Point mutants of a minibinder against ribosomal protein uS10

The target is small ribosomal subunit protein uS10 from Mycoplasma.

Target sequence: MAKVTIKVKAFEASLVDAAALKIVETAKAAGAKVSGPVPLPTKREVFTVLKSVHVNKKSREQFEIRTNKRLIKLAEVSAELMDKLQRLNLPSGVKVEVINK

Starting binder sequence: PSEEEIEAAIEEYLIKNEAPILIRILKVMPPEAKRILLNAMERRKKEKGEEEDLDIDDITEAFKEAKKEYAEKLKEREKNQ

Here is the predicted structure of the unmutated complex.
């Protein structure tokens, strides 16, 4: 039985929460011990875009790309659970990273 | 390819990643910056192959790369007049 840390990322909080819930439910059904999901700090990338200006030369917009992150720790993970997790259908726009610690 | 075609190609990648705020950013980008962004995305797609879509990390890095490259081109243009 192994311990596994799973990080889930998405641009929308609702997507990451839905994926985290699905992972937790699958792991609990397979008998693993589940801790989380725990929110990690949201990663923010800031972009400043110059717009074309005619009258005022101060037309700038600042945009933010947010990457929402959740952490799930699993204990007592069987090979069967690992296979199920790899085949799990998650919402589009969600990236799952598996950290073996 | 036209600006509209470049925008449509980029939007397809963004919609697959559920990134409506990035579509808003795309619409205010200068045309040259859009071209740079599409090139960065297409390069990453080619490296991954036809079976894999760009993920959120690929999208983020493409935007960062395009921002940097466009800024460098603007600096060169200002120096050279």
């Amino acid at each position: 039985m192994a311990k596994v840390t799973i990080k889930v990322k998405a641009f929308e909080a609702s997507l990451v929460d839905a994926a985290a819930l699905k992972i937790v439910e699958t792991a609990k059904a397979a008998g693993a011990k589940v801790s989380g999901p725990v929110p990690l700090p949201t990663k923010r990338e800031v972009f400043t875009v110059l717009k074309s200006v005619h009258v005022n030369k101060k037309s700038r917009e600042q945009f933010e790309i947010r990457t929402n992150k959740r952490l799930i720790k699993l204990a007592e993970v069987s090979a069967e659970l690992m296979d199920k997790l790899q085949r799990l259908n998650l919402p589009s726009g969600v990236k799952v990273e598996v950290i073996n610690k | 390819p036209s600006e509209e075609e470049i925008e449509a190609a980029i939007e397809e990648y963004l919609i697959k990643n559920e990134a409506p705020i990035l579509i808003r950013i795309l619409k205010v980008m200068p045309p040259e910056a859009k071209r740079i962004l599409l090139n960065a995305m297409e390069r990453r797609k080619k490296e991954k192959g036809e079976e894999e879509d760009l993920d959120i990390d690929d999208i983020t890095e493409a935007f960062k790369e395009a921002k940097k490259e466009y800024a460098e081109k603007l600096k060169e243009r200002e120096k050279n007049q």

All structures and binding outcomes here are in silico predictions from a model, not measurements.

Once D57→R is made in the starting design, the binder is predicted to grip the target more loosely. D57, in binder helix 4, forms salt bridges with target K9 and K95, although it also lies near the like-charged target E97. The mutant has no reliably modelled pose, so its contacts cannot be described. Reversing the charge presumably replaces attraction to the two lysines with repulsion.

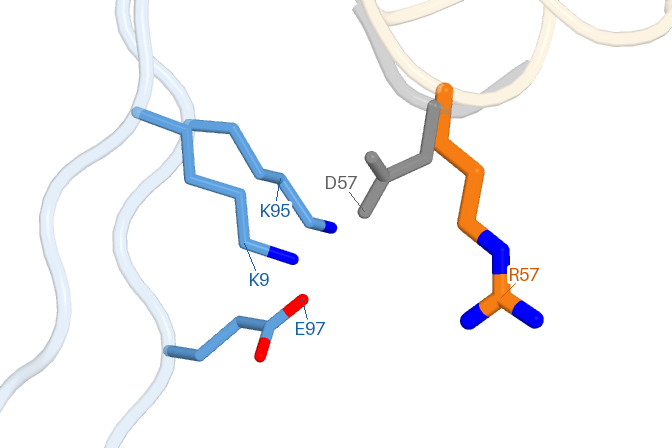
Binder D57→R near target K9, K95 and E97, with the old side chain in gray, the new one in orange and target residues in blue. Only one of the repeated predictions is pictured each time, with dashes for its possible hydrogen bonds; the discussion ignores those that don't recur across predictions.

Predicted affinity following I25→L is essentially unchanged. I25, in binder helix 2, rests against target F63, and leucine keeps this contact while also reaching target F47. The two isomers are similar in size and hydrophobicity, and moving the branch point seems to offer little on this aromatic surface. The starting design remains the running best.

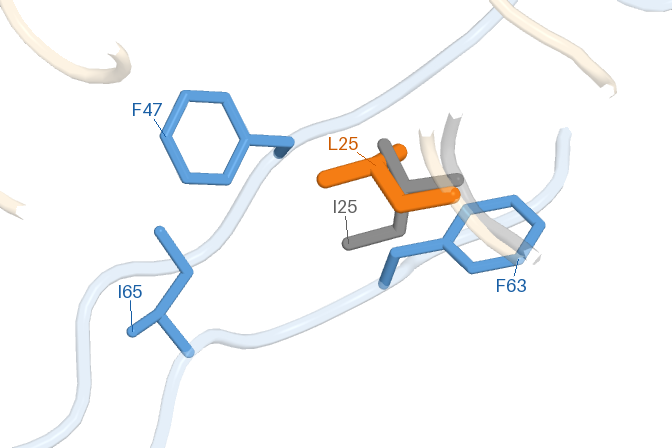
Binder I25→L with target F47, F63 and I65.

K64→I is predicted to be neutral for binding relative to the running best. K64, in binder helix 4, lies against target E45 and close to the positive charge of target K43. Isoleucine retains the E45 contact and removes the pairing of like charges. Either that repulsion is weak, or its relief is offset by the loss of a positive charge beside the glutamate.

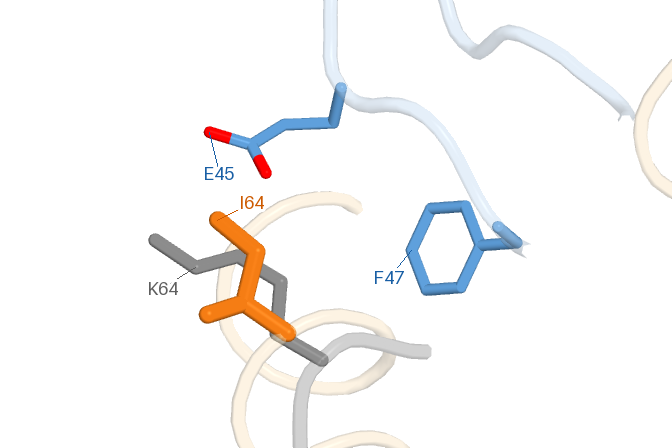
Binder K64→I with target E45 and F47.

With K16→R, the binder is expected to hold the target about as tightly as the running best does. K16, in binder helix 1, only grazes the target loop residues S92 and G93, and arginine grazes G93 alone. The charge is conserved and neither side chain engages the target much, which probably explains the lack of effect.

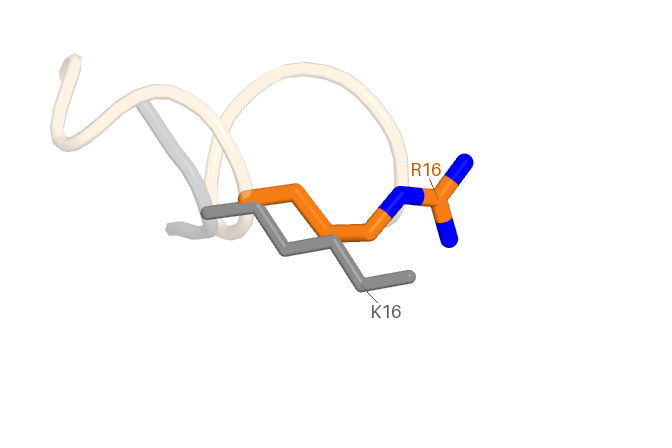
Binder K16→R, with no target residue close enough to be drawn.

Computed affinity after D57→S turns out lower. Serine cannot form the salt bridges that binder D57 makes with target K9 and K95, and again no dependable pose is obtained. Because a small neutral residue is unfavorable here as well as arginine, added bulk or repulsion cannot be the whole explanation. The likelier common cause is loss of the carboxylate, and D57 is retained.

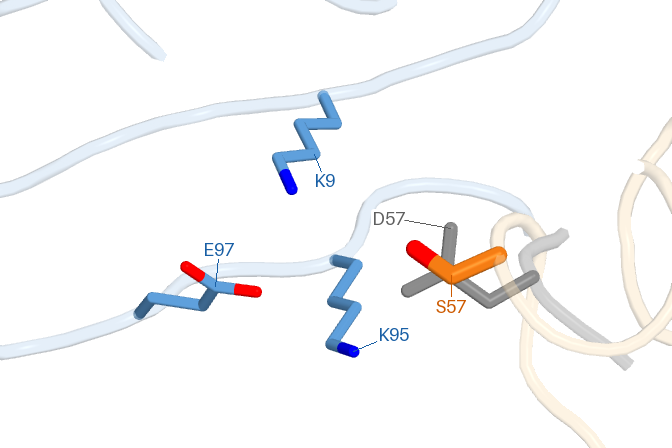
Binder D57→S near target K9, K95 and E97.

A19→T is likely, in the model, to be neutral for binding. A19 sits in the binder loop preceding helix 2 and contacts target F11, as does the threonine that replaces it. The neighboring binder E18 loses its contact with target L15. The site appears to accommodate a slightly larger, more polar residue without profiting from it.

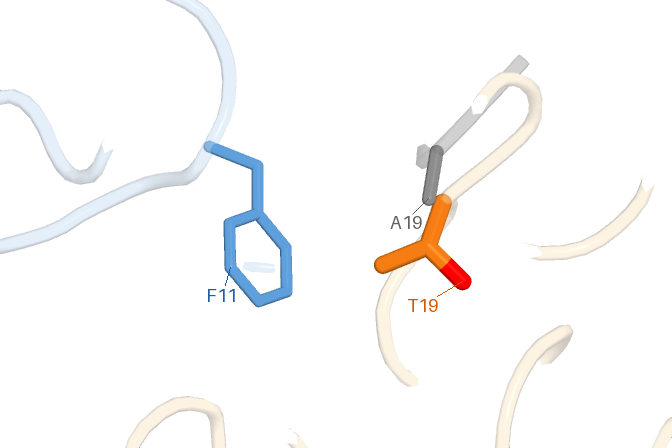
Binder A19→T with target F11.

Once K64→A is made, the predicted grip stays about that of the running best. Alanine removes the charge near target K43 and makes only glancing contact with target E45 and F47. Elsewhere, binder E18 gains a contact with target G93, and binder I56 with target K95. Together with the isoleucine mutant, this suggests that the lysine side chain contributes little on balance.

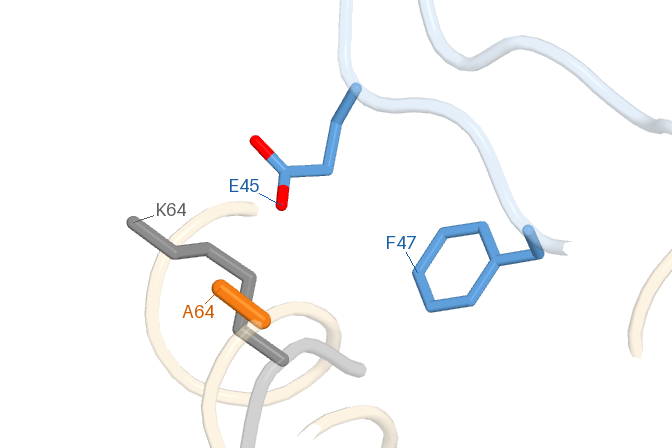
Binder K64→A with target E45 and F47.

Predicted affinity following K67→Q is higher. K67, in binder helix 4, lies against target F47 and hydrogen bonds to the backbone of target V46. Glutamine keeps the F47 contact but bonds to the backbone of target T48 instead. Its neutral amide, able to both donate and accept hydrogen bonds, may suit this stretch of strand better than a charged amine. Binder E18 also gains a contact with target G93, though the same contact accompanies K64→A without benefit. This mutant becomes the running best, and Q67 is carried forward.

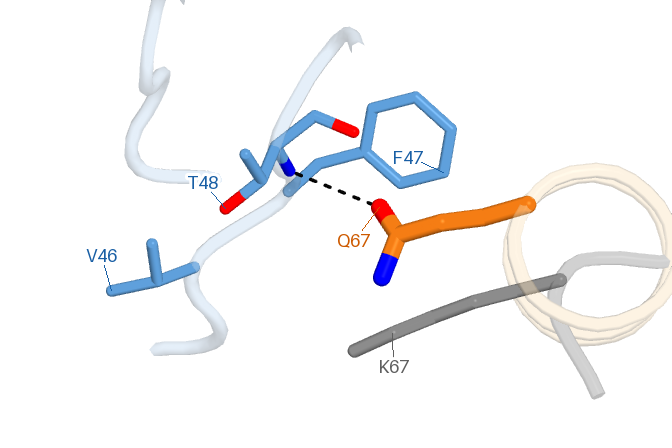
Binder K67→Q with target V46, F47 and T48.

Relative to the new running best, P30→Y is predicted to be neutral for binding. P30, in a binder loop, only brushes target V49, L50 and K51. Tyrosine extends onto the target loop residues K51 and S52 and hydrogen bonds to the K51 backbone. These added contacts bring no clear gain, for reasons the structure does not reveal, and proline is kept.

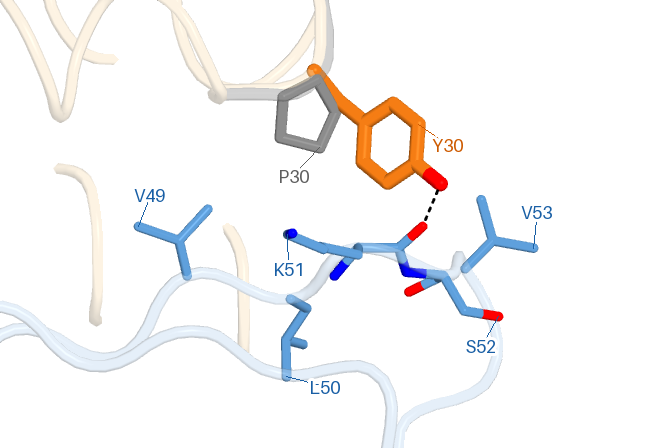
Binder P30→Y with target V49, L50, K51, S52 and V53.

With E78→L, the binder is modelled as gripping the target about as firmly as the running best does. E78, far along binder helix 4, makes marginal contact with target V53, and leucine has no consistent contact with the target. A hydrophobic side chain could in principle pair well with valine, but this position seems too peripheral for that.

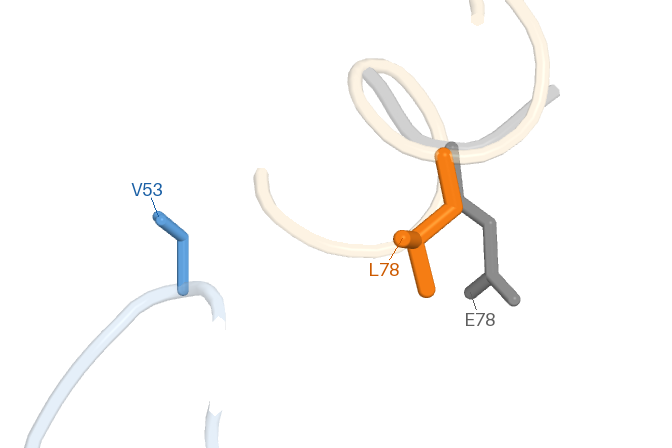
Binder E78→L with target V53.

Computed affinity after E18→N turns out higher. In the binder loop preceding helix 2, E18 contacts target L15 and G93 and hydrogen bonds to target S92. Asparagine keeps the L15 contact and the S92 bond and adds a bond to the S92 backbone, while the contact with G93 passes to binder I56. A shorter, uncharged side chain that can donate hydrogen bonds plausibly fits this target loop better than a carboxylate. N18 joins Q67 in the running best.

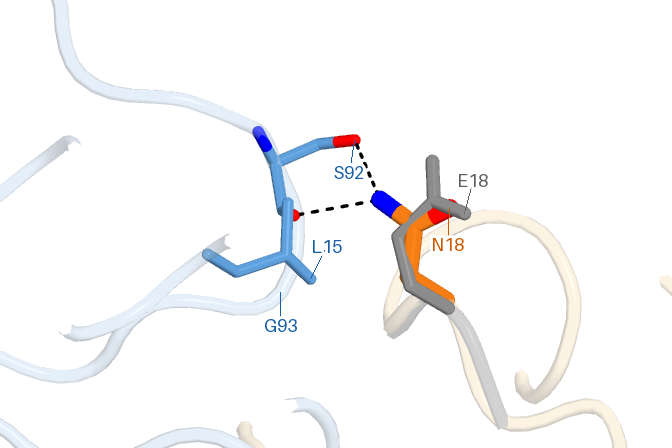
Binder E18→N with target L15, S92 and G93.

I25→M is predicted to be beneficial for binding relative to the running best. In this background, binder I25 contacts target F47, F63 and I65. Methionine keeps F47 and F63 and exchanges I65 for target V49, while binder I21 now meets I65. Since leucine made no difference in the starting design, hydrophobicity alone is an unlikely explanation. The longer, unbranched side chain may adapt more readily to these strand residues. M25 is carried forward with N18 and Q67.

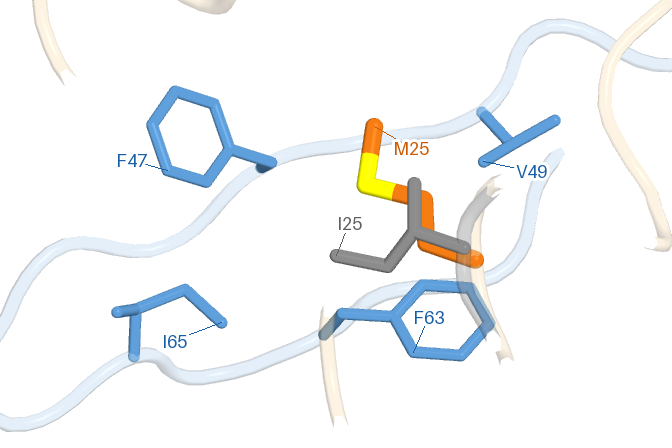
Binder I25→M with target F47, V49, F63 and I65.

Once F63→M is made in the binder, its expected grip is about the same as that of the running best. Binder F63, in helix 4, lies against target F47, and methionine preserves this contact. Binder I21 loses its contact with target I65, and binder L22 its contact with target F11, at no evident cost. An aromatic ring therefore seems dispensable here when another sizeable nonpolar group takes its place.

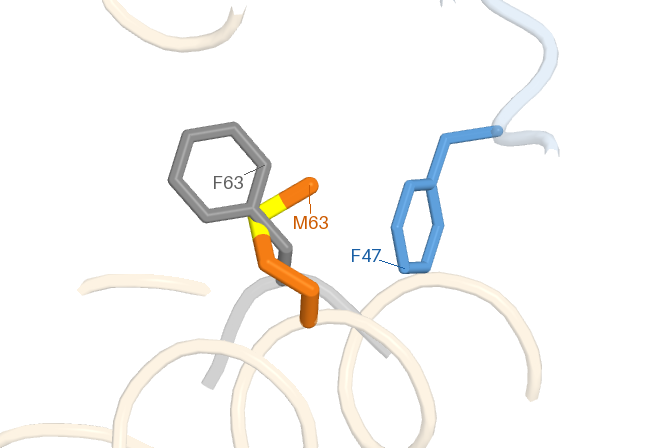
Binder F63→M with target F47.

Predicted affinity following L74→I is about the same. L74, in binder helix 4, rests on target L50, whereas isoleucine, which branches closer to the backbone, makes no persistent target contact. That this loss is tolerated suggests the leucine pair is a minor part of the interface.

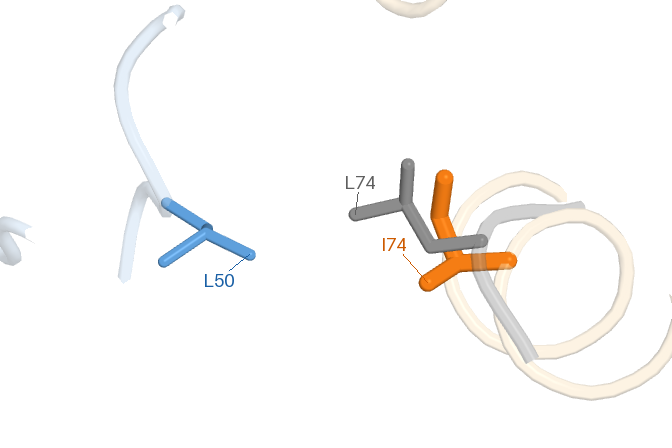
Binder L74→I with target L50.

L22→Y is likely, by the same modelling, to be neutral for binding. L22, in binder helix 2, contacts target F11, F47 and I65, and tyrosine reaches all three. Elsewhere, binder N18 regains a hydrogen bond to target S92 that is missing from the model of the running best, binder T60 meets target E45, and binder M25 loses target V49. The patch evidently has room for a ring but does not appear to reward it. The result also cautions against crediting the benefit of M25 to its V49 contact alone.

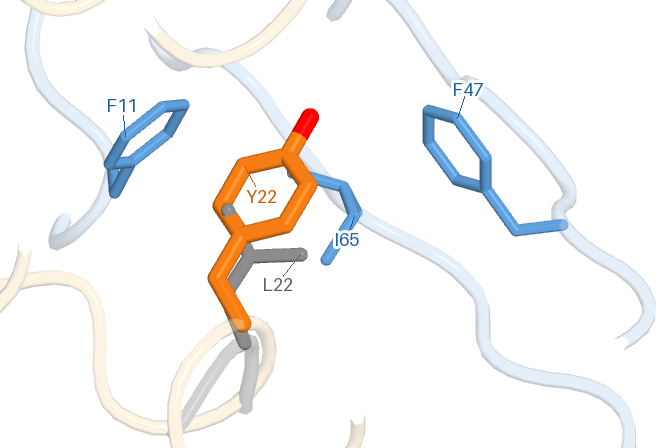
Binder L22→Y with target F11, F47 and I65.

With K64→F, the binder is predicted to hold the target more loosely than the running best does. Binder K64 now contacts target F47 and remains near target K43. Phenylalanine removes the like charge and contacts both target E45 and F47, so the contacts do not account for the decline. Isoleucine and alanine are tolerated in the starting design, which argues against a need for lysine. A bulky, rigid ring may instead fit poorly beside the glutamate, although the backgrounds differ. K64 is retained.

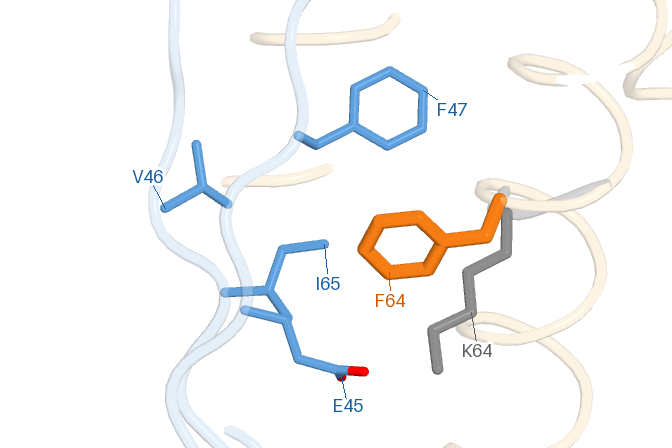
Binder K64→F with target E45, V46, F47 and I65.

Computed affinity after A71→G is effectively unchanged. A71, in binder helix 4, only skims target L50, and glycine makes no lasting target contact, while binder T60 gains one with target E45. The methyl group seems to matter little to the interface. Glycine also tends to destabilize helices, and the running best keeps alanine.

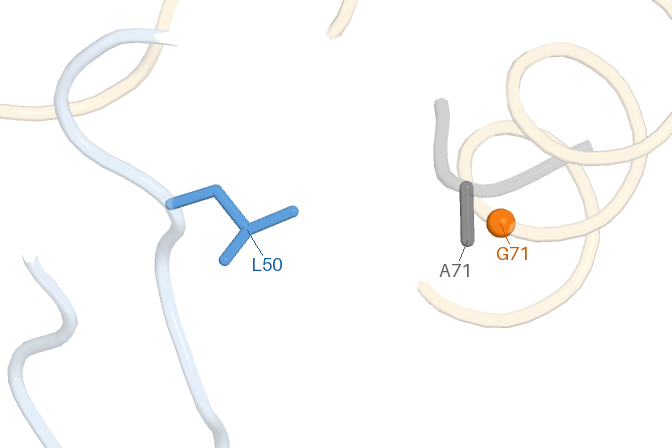
Binder A71→G with target L50.

The best design overall is E18→N + I25→M + K67→Q. Its interface is modelled with confidence, and its predicted binding is far better than that of the starting design.

Final binder sequence: PSEEEIEAAIEEYLIKNNAPILIRMLKVMPPEAKRILLNAMERRKKEKGEEEDLDIDDITEAFKEAQKEYAEKLKEREKNQ

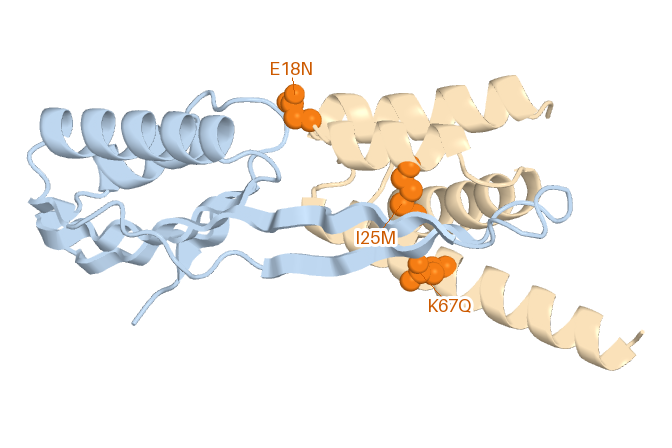
The final complex, with the target in pale blue, the binder in pale orange and the side chains that differ from the start as orange spheres.

The predictions favor a binder that covers the hydrophobic surface formed by target F11, F47, V49, F63 and I65. Binder A19, I21, L22, M25, V28, I56 and F63 provide this cover. Flexible methionine is preferred at binder position 25, while positions 22 and 63 accept either of the aliphatic and aromatic residues compared at each. Beside this surface, the predictions favor an acidic residue at binder position 57, where aspartate pairs with target K9 and K95. Binder D55 also pairs with K95, although its contribution is untested.

Where the binder meets target backbone, neutral amides are favored over the charged residues they replace: asparagine at binder position 18 for the loop at target S92, and glutamine at position 67 for the strand at target T48. The mutations tried at binder positions 16, 30, 71, 74 and 78, on the margins of the interface, have little predicted effect even when they add or remove contacts. The changes to avoid, according to the predictions, are removing or reversing the negative charge at binder position 57 and placing a bulky aromatic residue such as phenylalanine at position 64.